# Fitting a helical minibinder to an acidic face of a phage tail protein

This site on a phage tail protein posed a problem of mixed chemistry. Its strands carried nonpolar, polar and charged side chains close together, and the neighbouring loops were rich in aspartate and glycine. Covering such a surface displaces water from charges and exposed backbone, a cost that new contacts must repay.

The target sequence: MDIDQIIKTAVEPIVPVCVIDVYGGDATDFCVYTYTETPEDFGDDEPRAIRYTVRLHWCFPWKPGVTASPEVKAKKKQLKHALHAAGLTYPTVSSAGDDQWAELVFEAEYIDGDV

The starting 94-residue minibinder: QREDLVRRFLQLMDEVKDQIERLLREYPDPEFYERVRKFMEFMRSAREAADDPDFDDDEIYRRYMRFRFRARLFMRTLREKLAELDERRRAAHQ

Folding the sequences together gives this model.
Amino acid sequence: MDIDQIIKTAVEPIVPVCVIDVYGGDATDFCVYTYTETPEDFGDDEPRAIRYTVRLHWCFPWKPGVTASPEVKAKKKQLKHALHAAGLTYPTVSSAGDDQWAELVFEAEYIDGDV
Amino acid sequence: QREDLVRRFLQLMDEVKDQIERLLREYPDPEFYERVRKFMEFMRSAREAADDPDFDDDEIYRRYMRFRFRARLFMRTLREKLAELDERRRAAHQ
């Protein structure tokens, strides 16, 4: 399995700009994701699975009350559902933005048993 | 006005660079190097923009704010990875 393709396929229909690690372009509405790999389910001293701990940062322009707006709430729900439908655990979401940029962080795991 | 903005822009870049270099010395992990390399390319492009005479003050301000946010985002994700590596190191030394 290709975790990058899984994440991008889930996210790009909702937020088209979706990149790993760092985004240096001009879009004002974008996602940046990172993940770590943890080998698991050892049999015969070899792992039979890899757990990916994924963090997706959805960044968009800030204005008063923006994170409570219907548009943001709907997109947040779409992102949670898309990640879960792609096989990740149902994401937890936290806010990490400031008064210039809004940011919601989606955290979820993906277990790849096809190692 | 412009001179003060450019000075703040360059100062922020230097501060971020210093923080990154400190973290790389503490954790010389190849995955950290690759993430930092991508960010340093972004920062080099931002530094070139700060010196560009074709950009007016509003454009430089927009690029300064963009860099500030992107740098904060990057530094937070890098620190999260560092915290995870620290946890693994402590567990391995038990």
């Amino acid at each position: 399995m290709d975790i990058d393709q899984i994440i991008k396929t889930a996210v790009e229909p909702i937020v088209p700009v979706c990149v790993i690690d760092v985004y240096g372009g001009d879009a004002t509405d974008f996602c940046v994701y990172t993940y770590t790999e943890t080998p698991e389910d050892f049999g015969d001293d070899e792992p039979r699975a890899i757990r990916y701990t994924v963090r997706l940062h959805w960044c968009f322009p800030w204005k008063p009350g923006v994170t409570a707006s219907p548009e943001v709430k709907a997109k947040k729900k779409q992102l949670k559902h898309a990640l879960h439908a792609a096989g990740l655990t149902y994401p937890t979401v936290s806010s990490a933005g400031d008064d210039q940029w809004a940011e919601l962080v989606f955290e979820a795991e993906y277990i790849d048993g096809d190692v | 006005q412009r001179e003060d903005l450019v000075r703040r822009f360059l100062q922020l870049m230097d501060e971020v660079k210093d923080q990154i270099e400190r973290l790389l010395r503490e954790y010389p992990d190849p995955e950290f190097y690759e993430r930092v390399r991508k960010f340093m390319e972004f920062m080099r492009s931002a530094r070139e923009a700060a010196d560009d005479p074709d950009f007016d003050d509003d454009e430089i301000y927009r690029r300064y704010m963009r860099f500030r946010f992107r740098a904060r985002l990057f530094m937070r994700t890098l620190r999260e990875k560092l915290a995870e590596l620290d946890e693994r190191r402590r567990a391995a030394h038990q």

None of these binders was made or assayed, so all structures and binding outcomes are predictions. Each mutant was built from the running best and compared with it. Residues belong to the binder unless marked as the target's.

## The polar contacts of helix 3 and positions on helix 2

The first mutant combined Glu80 to Arg with Glu84 to Leu, both on helix 3. Glu80 had formed a salt bridge with target Arg55, and Glu84 a hydrogen bond with target Thr36. The pair was inferior by the score. No reliable binding pose emerged, plausibly because one arginine now faced another and leucine could not supply the hydrogen bond.

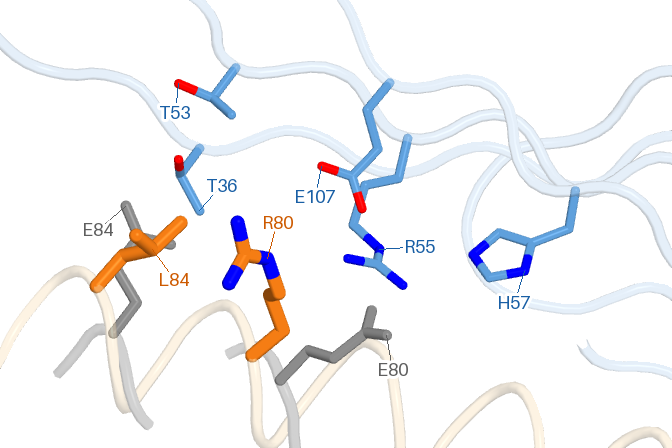
Glu80 to Arg and Glu84 to Leu near target Thr36 and Arg55, with old side chains gray, new ones orange and target residues blue. Here and below, any dashes link polar atoms that lie close in one sampled model; the discussion ignores those that don't recur across predictions.

Met43 to Ile altered a helix 2 residue with no steady target contact. This mutant was inferior by the score, and its placement was uncertain. The contacts did not explain why, although a β-branched side chain might have disturbed the binder's own packing.

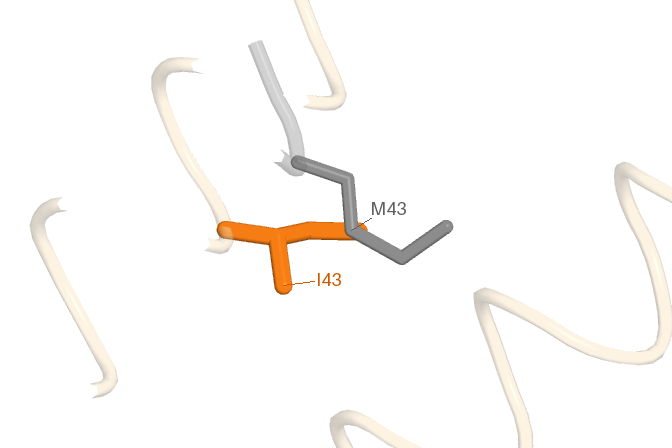
Met43 to Ile, with no target residue near enough to draw.

Glu80 to Lys changed only the salt-bridge partner of target Arg55. By the score it was inferior to the starting design, and it yielded no dependable pose. Both positive side chains tried here had now accompanied a decline, consistent with repulsion from the target's arginine.

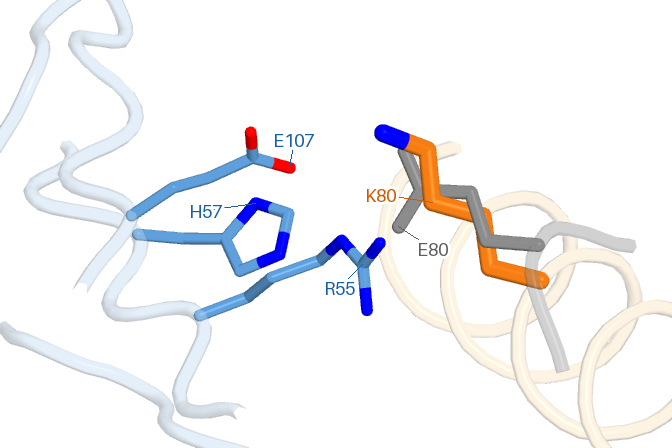
Glu80 to Lys beside target Arg55, His57 and Glu107.

Arg66 to His came with Arg88 to Ser, at opposite ends of the contact face of helix 3. Arg66 had paired with target Asp26, while Arg88 had hydrogen-bonded to target Thr38 and the backbone of target Glu37. The result was inferior by the score. The complex could not be modelled with confidence, perhaps because the shorter side chains fell short of those partners.

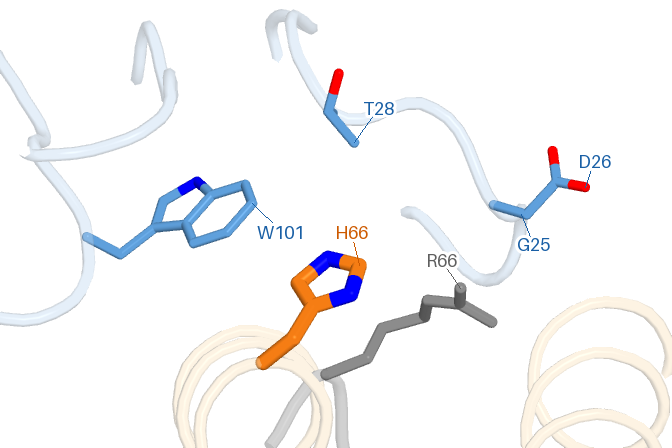
Arg66 to His near target Gly25, Asp26 and Trp101.

Next came Phe39 to Met on helix 2 and Arg76 to Val on helix 3. Phe39 had grazed target Val22, and Arg76 had made a salt bridge with target Glu103. This combination proved inferior by the score, so the starting design remained the running best. No trustworthy pose was available, but the loss of the charge pair was a reasonable suspect.

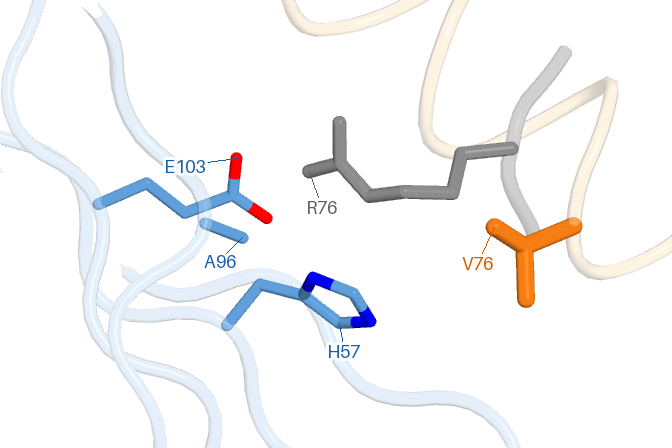
Arg76 to Val beside target His57, Ala96 and Glu103.

## Around the target's Asp21 and Asp26 loop

On helix 2, Arg35 to Met was paired with Lys38 to Glu. Both original residues had formed salt bridges with target Asp21, and Arg35 had also touched target Thr34 and hydrogen-bonded to the backbone of target Tyr35. The mutant was superior by the score and became the running best.

Met35 rested against target Asp21, while Glu38 put a like charge near that same aspartate. Lys81 gained a hydrogen bond to the backbone of target Tyr35, and Phe69 lost contact with target Phe30. These contacts did not readily explain the gain, and neither replacement could be credited alone.

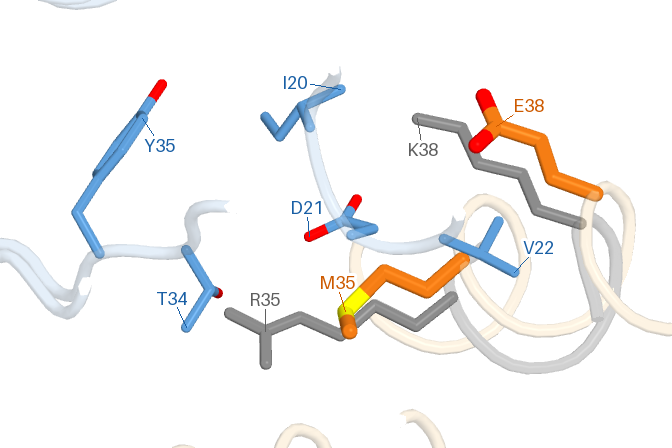
Arg35 to Met and Lys38 to Glu around target Asp21, Thr34 and Tyr35.

Arg66 to Met and Leu85 to Val changed the partner of target Asp26 and a helix 3 position without a steady contact. Together they were inferior by the score. Met66 only brushed target Gly25 and Trp101, and Glu84 lost a salt bridge it had by then formed with target Arg55. As with histidine, giving up the positive charge at position 66 probably contributed.

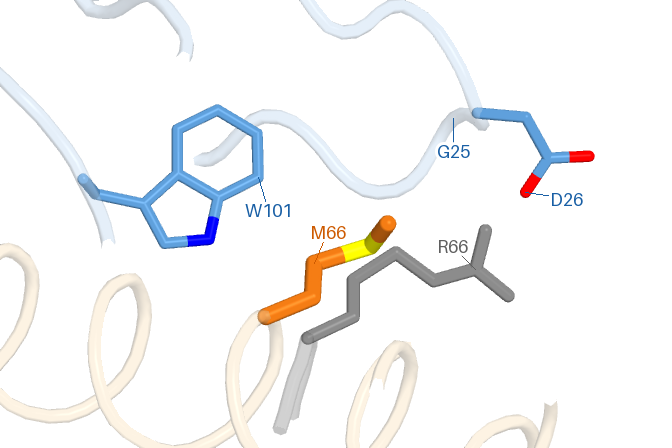
Arg66 to Met near target Gly25, Asp26 and Trp101.

Glu31 to Gln on helix 2 accompanied Arg70 to Gln on helix 3. Glu31 had scarcely reached target Tyr35. Arg70 had hydrogen-bonded to the backbone of target Tyr23, Gly25 and Ala27 while lying against target Tyr23 and Phe30. By the score, this mutant was inferior.

Gln31 made no steady contact, and Gln70 kept only the backbone bond to target Tyr23. Arg66 traded its salt bridge for bonds to the backbone of target Gly25 and Asp26. Glutamine seemed unable to span the loop as arginine's longer, donor-rich side chain had.

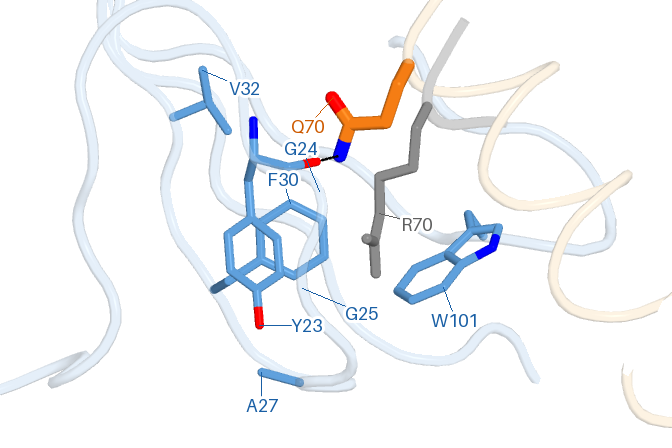
Arg70 to Gln among target Tyr23, Gly25, Ala27 and Phe30.

## The target's strands and their edges

Thr77 to Asn replaced a helix 3 residue that sat against target Thr34. It was far inferior by the score. Without a credible pose, the cause remained unclear.

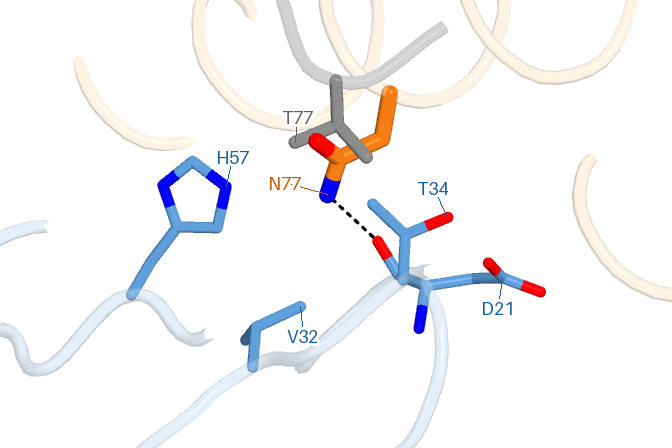
Thr77 to Asn near target Val32, Thr34 and His57.

Glu38 to Tyr was combined with Arg88 to Leu. Glu38 had lain near target Asp21, and Arg88 had made both packing contacts and hydrogen bonds with target Glu37 and Thr38. The mutant came out inferior by the score, with an unresolved binding mode. Leucine, like serine earlier, could not reproduce arginine's polar reach, though the bulky tyrosine might also have mattered.

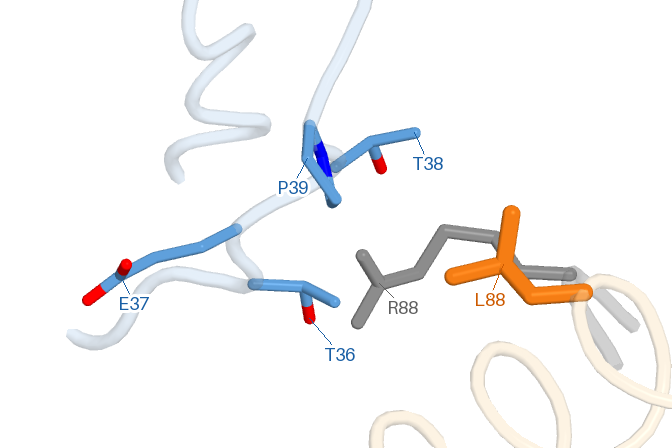
Arg88 to Leu beside target Thr36, Glu37 and Thr38.

Phe39 to Tyr and Arg76 to Asn revisited the contact with target Val22 and the salt bridge with target Glu103. This pairing was far inferior by the score and could not be placed reliably. Losing the salt bridge was again a likely factor, but positions 39 and 76 had only been changed together.

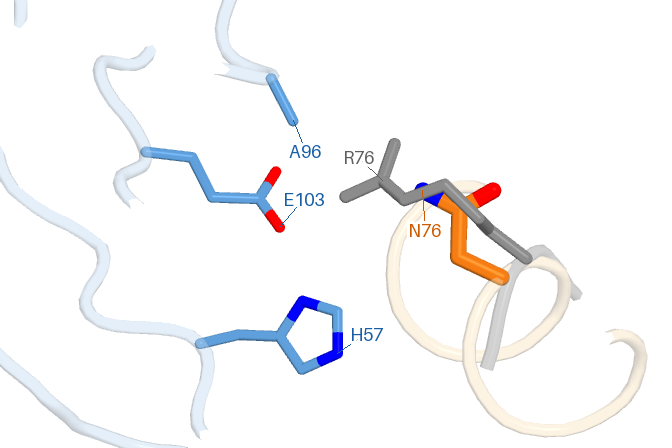
Arg76 to Asn, laid onto the earlier design's pose, near target His57, Ala96 and Glu103.

Pro53 to Gly, in a binder loop without steady target contact, was tried with Thr77 to Asn, opposite target Thr34. By the score the result was far inferior, and no convincing pose appeared. The asparagine alone had already caused a large drop in this background, so glycine's effect was unknown.

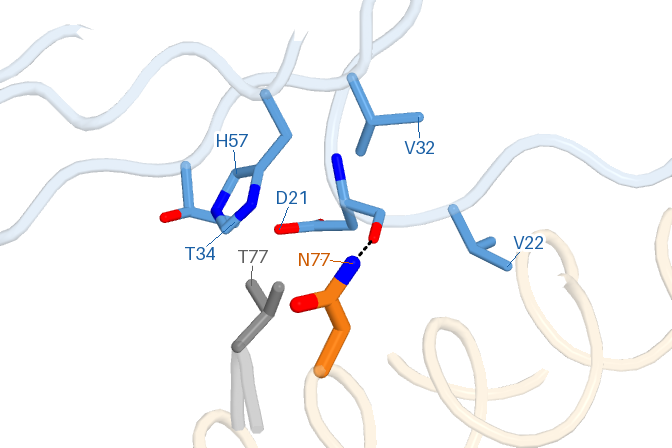
Thr77 to Asn with target Val22, Val32, Thr34 and His57.

## Target Gln100, His57 and Asp21

Met65 to Tyr changed the helix 3 residue lying against target Gln100. This single replacement was far superior by the score and was carried forward. Tyr65 kept the same partner, and Arg68 gained a salt bridge with target Asp99. Glu38 was no longer close to target Asp21, while Arg70 lost its bond to target Ala27 and Lys81 its contact with target Thr36. The broad, rigid ring may have seated the helix better against the target's loop.

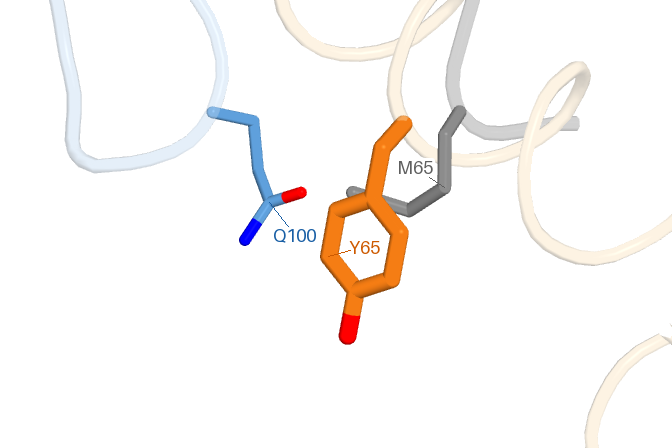
Met65 to Tyr beside target Gln100.

Leu73 to Ile reshaped a helix 3 side chain that touched target Val32 and His57. It was far inferior by the score, leaving the binder's position in doubt. Since the two residues are isomers, shape or helix preference was a likelier cause than hydrophobicity.

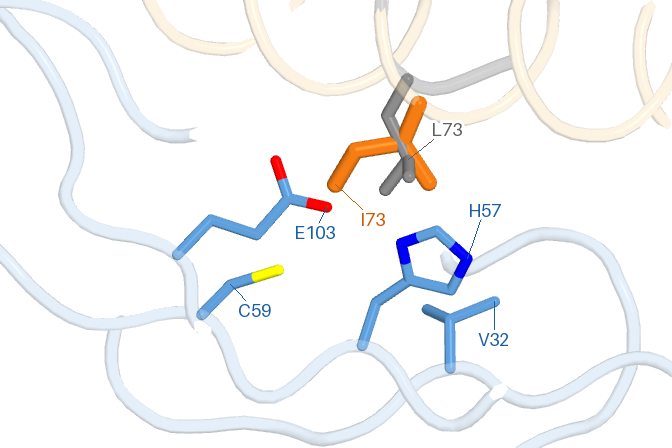
Leu73 to Ile among target Val32, His57, Cys59 and Glu103.

Phe42 to Tyr on helix 2 was joined with Thr77 to Asn. The old residues had contacted target Gly24 and Thr34, respectively. The mutant was superior by the score, and both replacements entered the running best.

Both contacts survived, and Asn77 also touched and hydrogen-bonded to target His57. Arg66 reached target Trp101, Phe69 reached target Gly97, and Glu38 again lay near target Asp21. Given asparagine's earlier results, its effect apparently depended on context: Tyr65, Tyr42 or both may have allowed a pose that accommodated it.

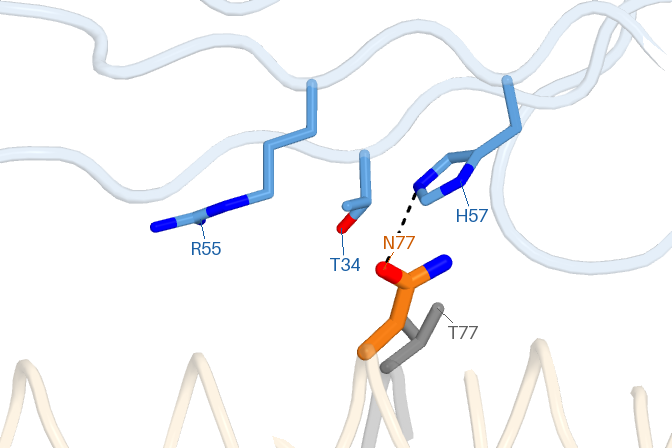
Thr77 to Asn beside target Thr34, Arg55 and His57.

Glu38 to Arg reversed the charge of a residue that touched target Val22 and sat near target Asp21. By the score it was superior, and it was kept. Arg38 lay against target Ile20 and formed a salt bridge with target Asp21, probably turning repulsion into attraction. Leu73 gained contact with target Glu103, while Arg66 and Phe74 parted from target Trp101 and Val22, respectively.

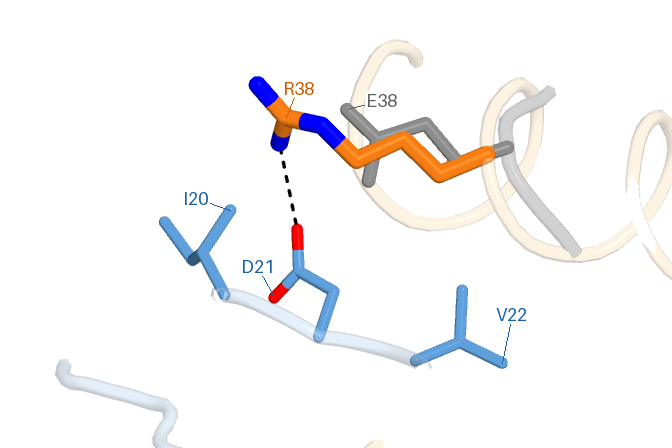
Glu38 to Arg near target Ile20, Asp21 and Val22.

## The interface as a whole

That mutant was the overall best, far superior to the start by the score and with a confidently predicted interface. It carried Arg35 to Met, Lys38 to Arg (by way of Glu), Phe42 to Tyr, Met65 to Tyr and Thr77 to Asn.

Its sequence: QREDLVRRFLQLMDEVKDQIERLLREYPDPEFYEMVRRFMEYMRSAREAADDPDFDDDEIYRRYYRFRFRARLFMRNLREKLAELDERRRAAHQ

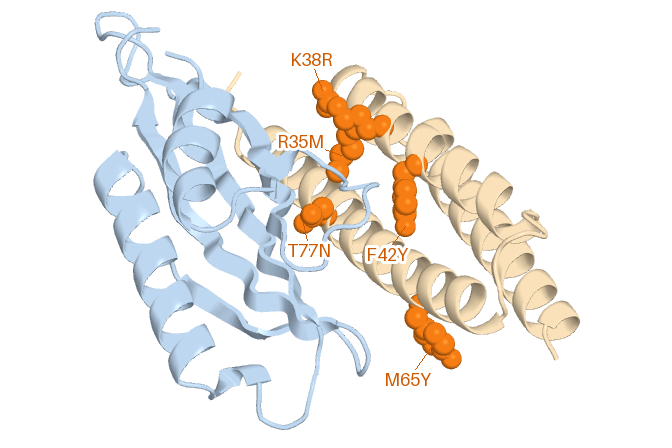
The whole final complex, with the target pale blue, the binder pale orange and side chains differing from the start as orange spheres.

The predictions favored an interface carried mainly by helix 3, with Phe69 and Leu73 against the target's strands and tyrosine at position 65 against target Gln100. Around these, they favored arginines facing target acids: Arg38 from helix 2 at Asp21, Arg66 at Asp26, Arg68 and Arg72 at the Asp98 loop, and Arg76 at Glu103. Arg70 and Arg88 supplied hydrogen bonds to the target's backbone. Among these arginines, only Arg38 was tested in isolation. Near target Arg55 the preferred charge reversed, with glutamates at positions 80 and 84, while Met35, Phe39 and Tyr42 covered the target's Asp21 loop.

The predictions disfavored a positive charge at position 80, isoleucine at 43 or 73, and every mutant that shortened a contacting arginine on helix 3. Asparagine at 77 was favored only alongside the tyrosines at 42 and 65, so it should not be expected to transfer alone.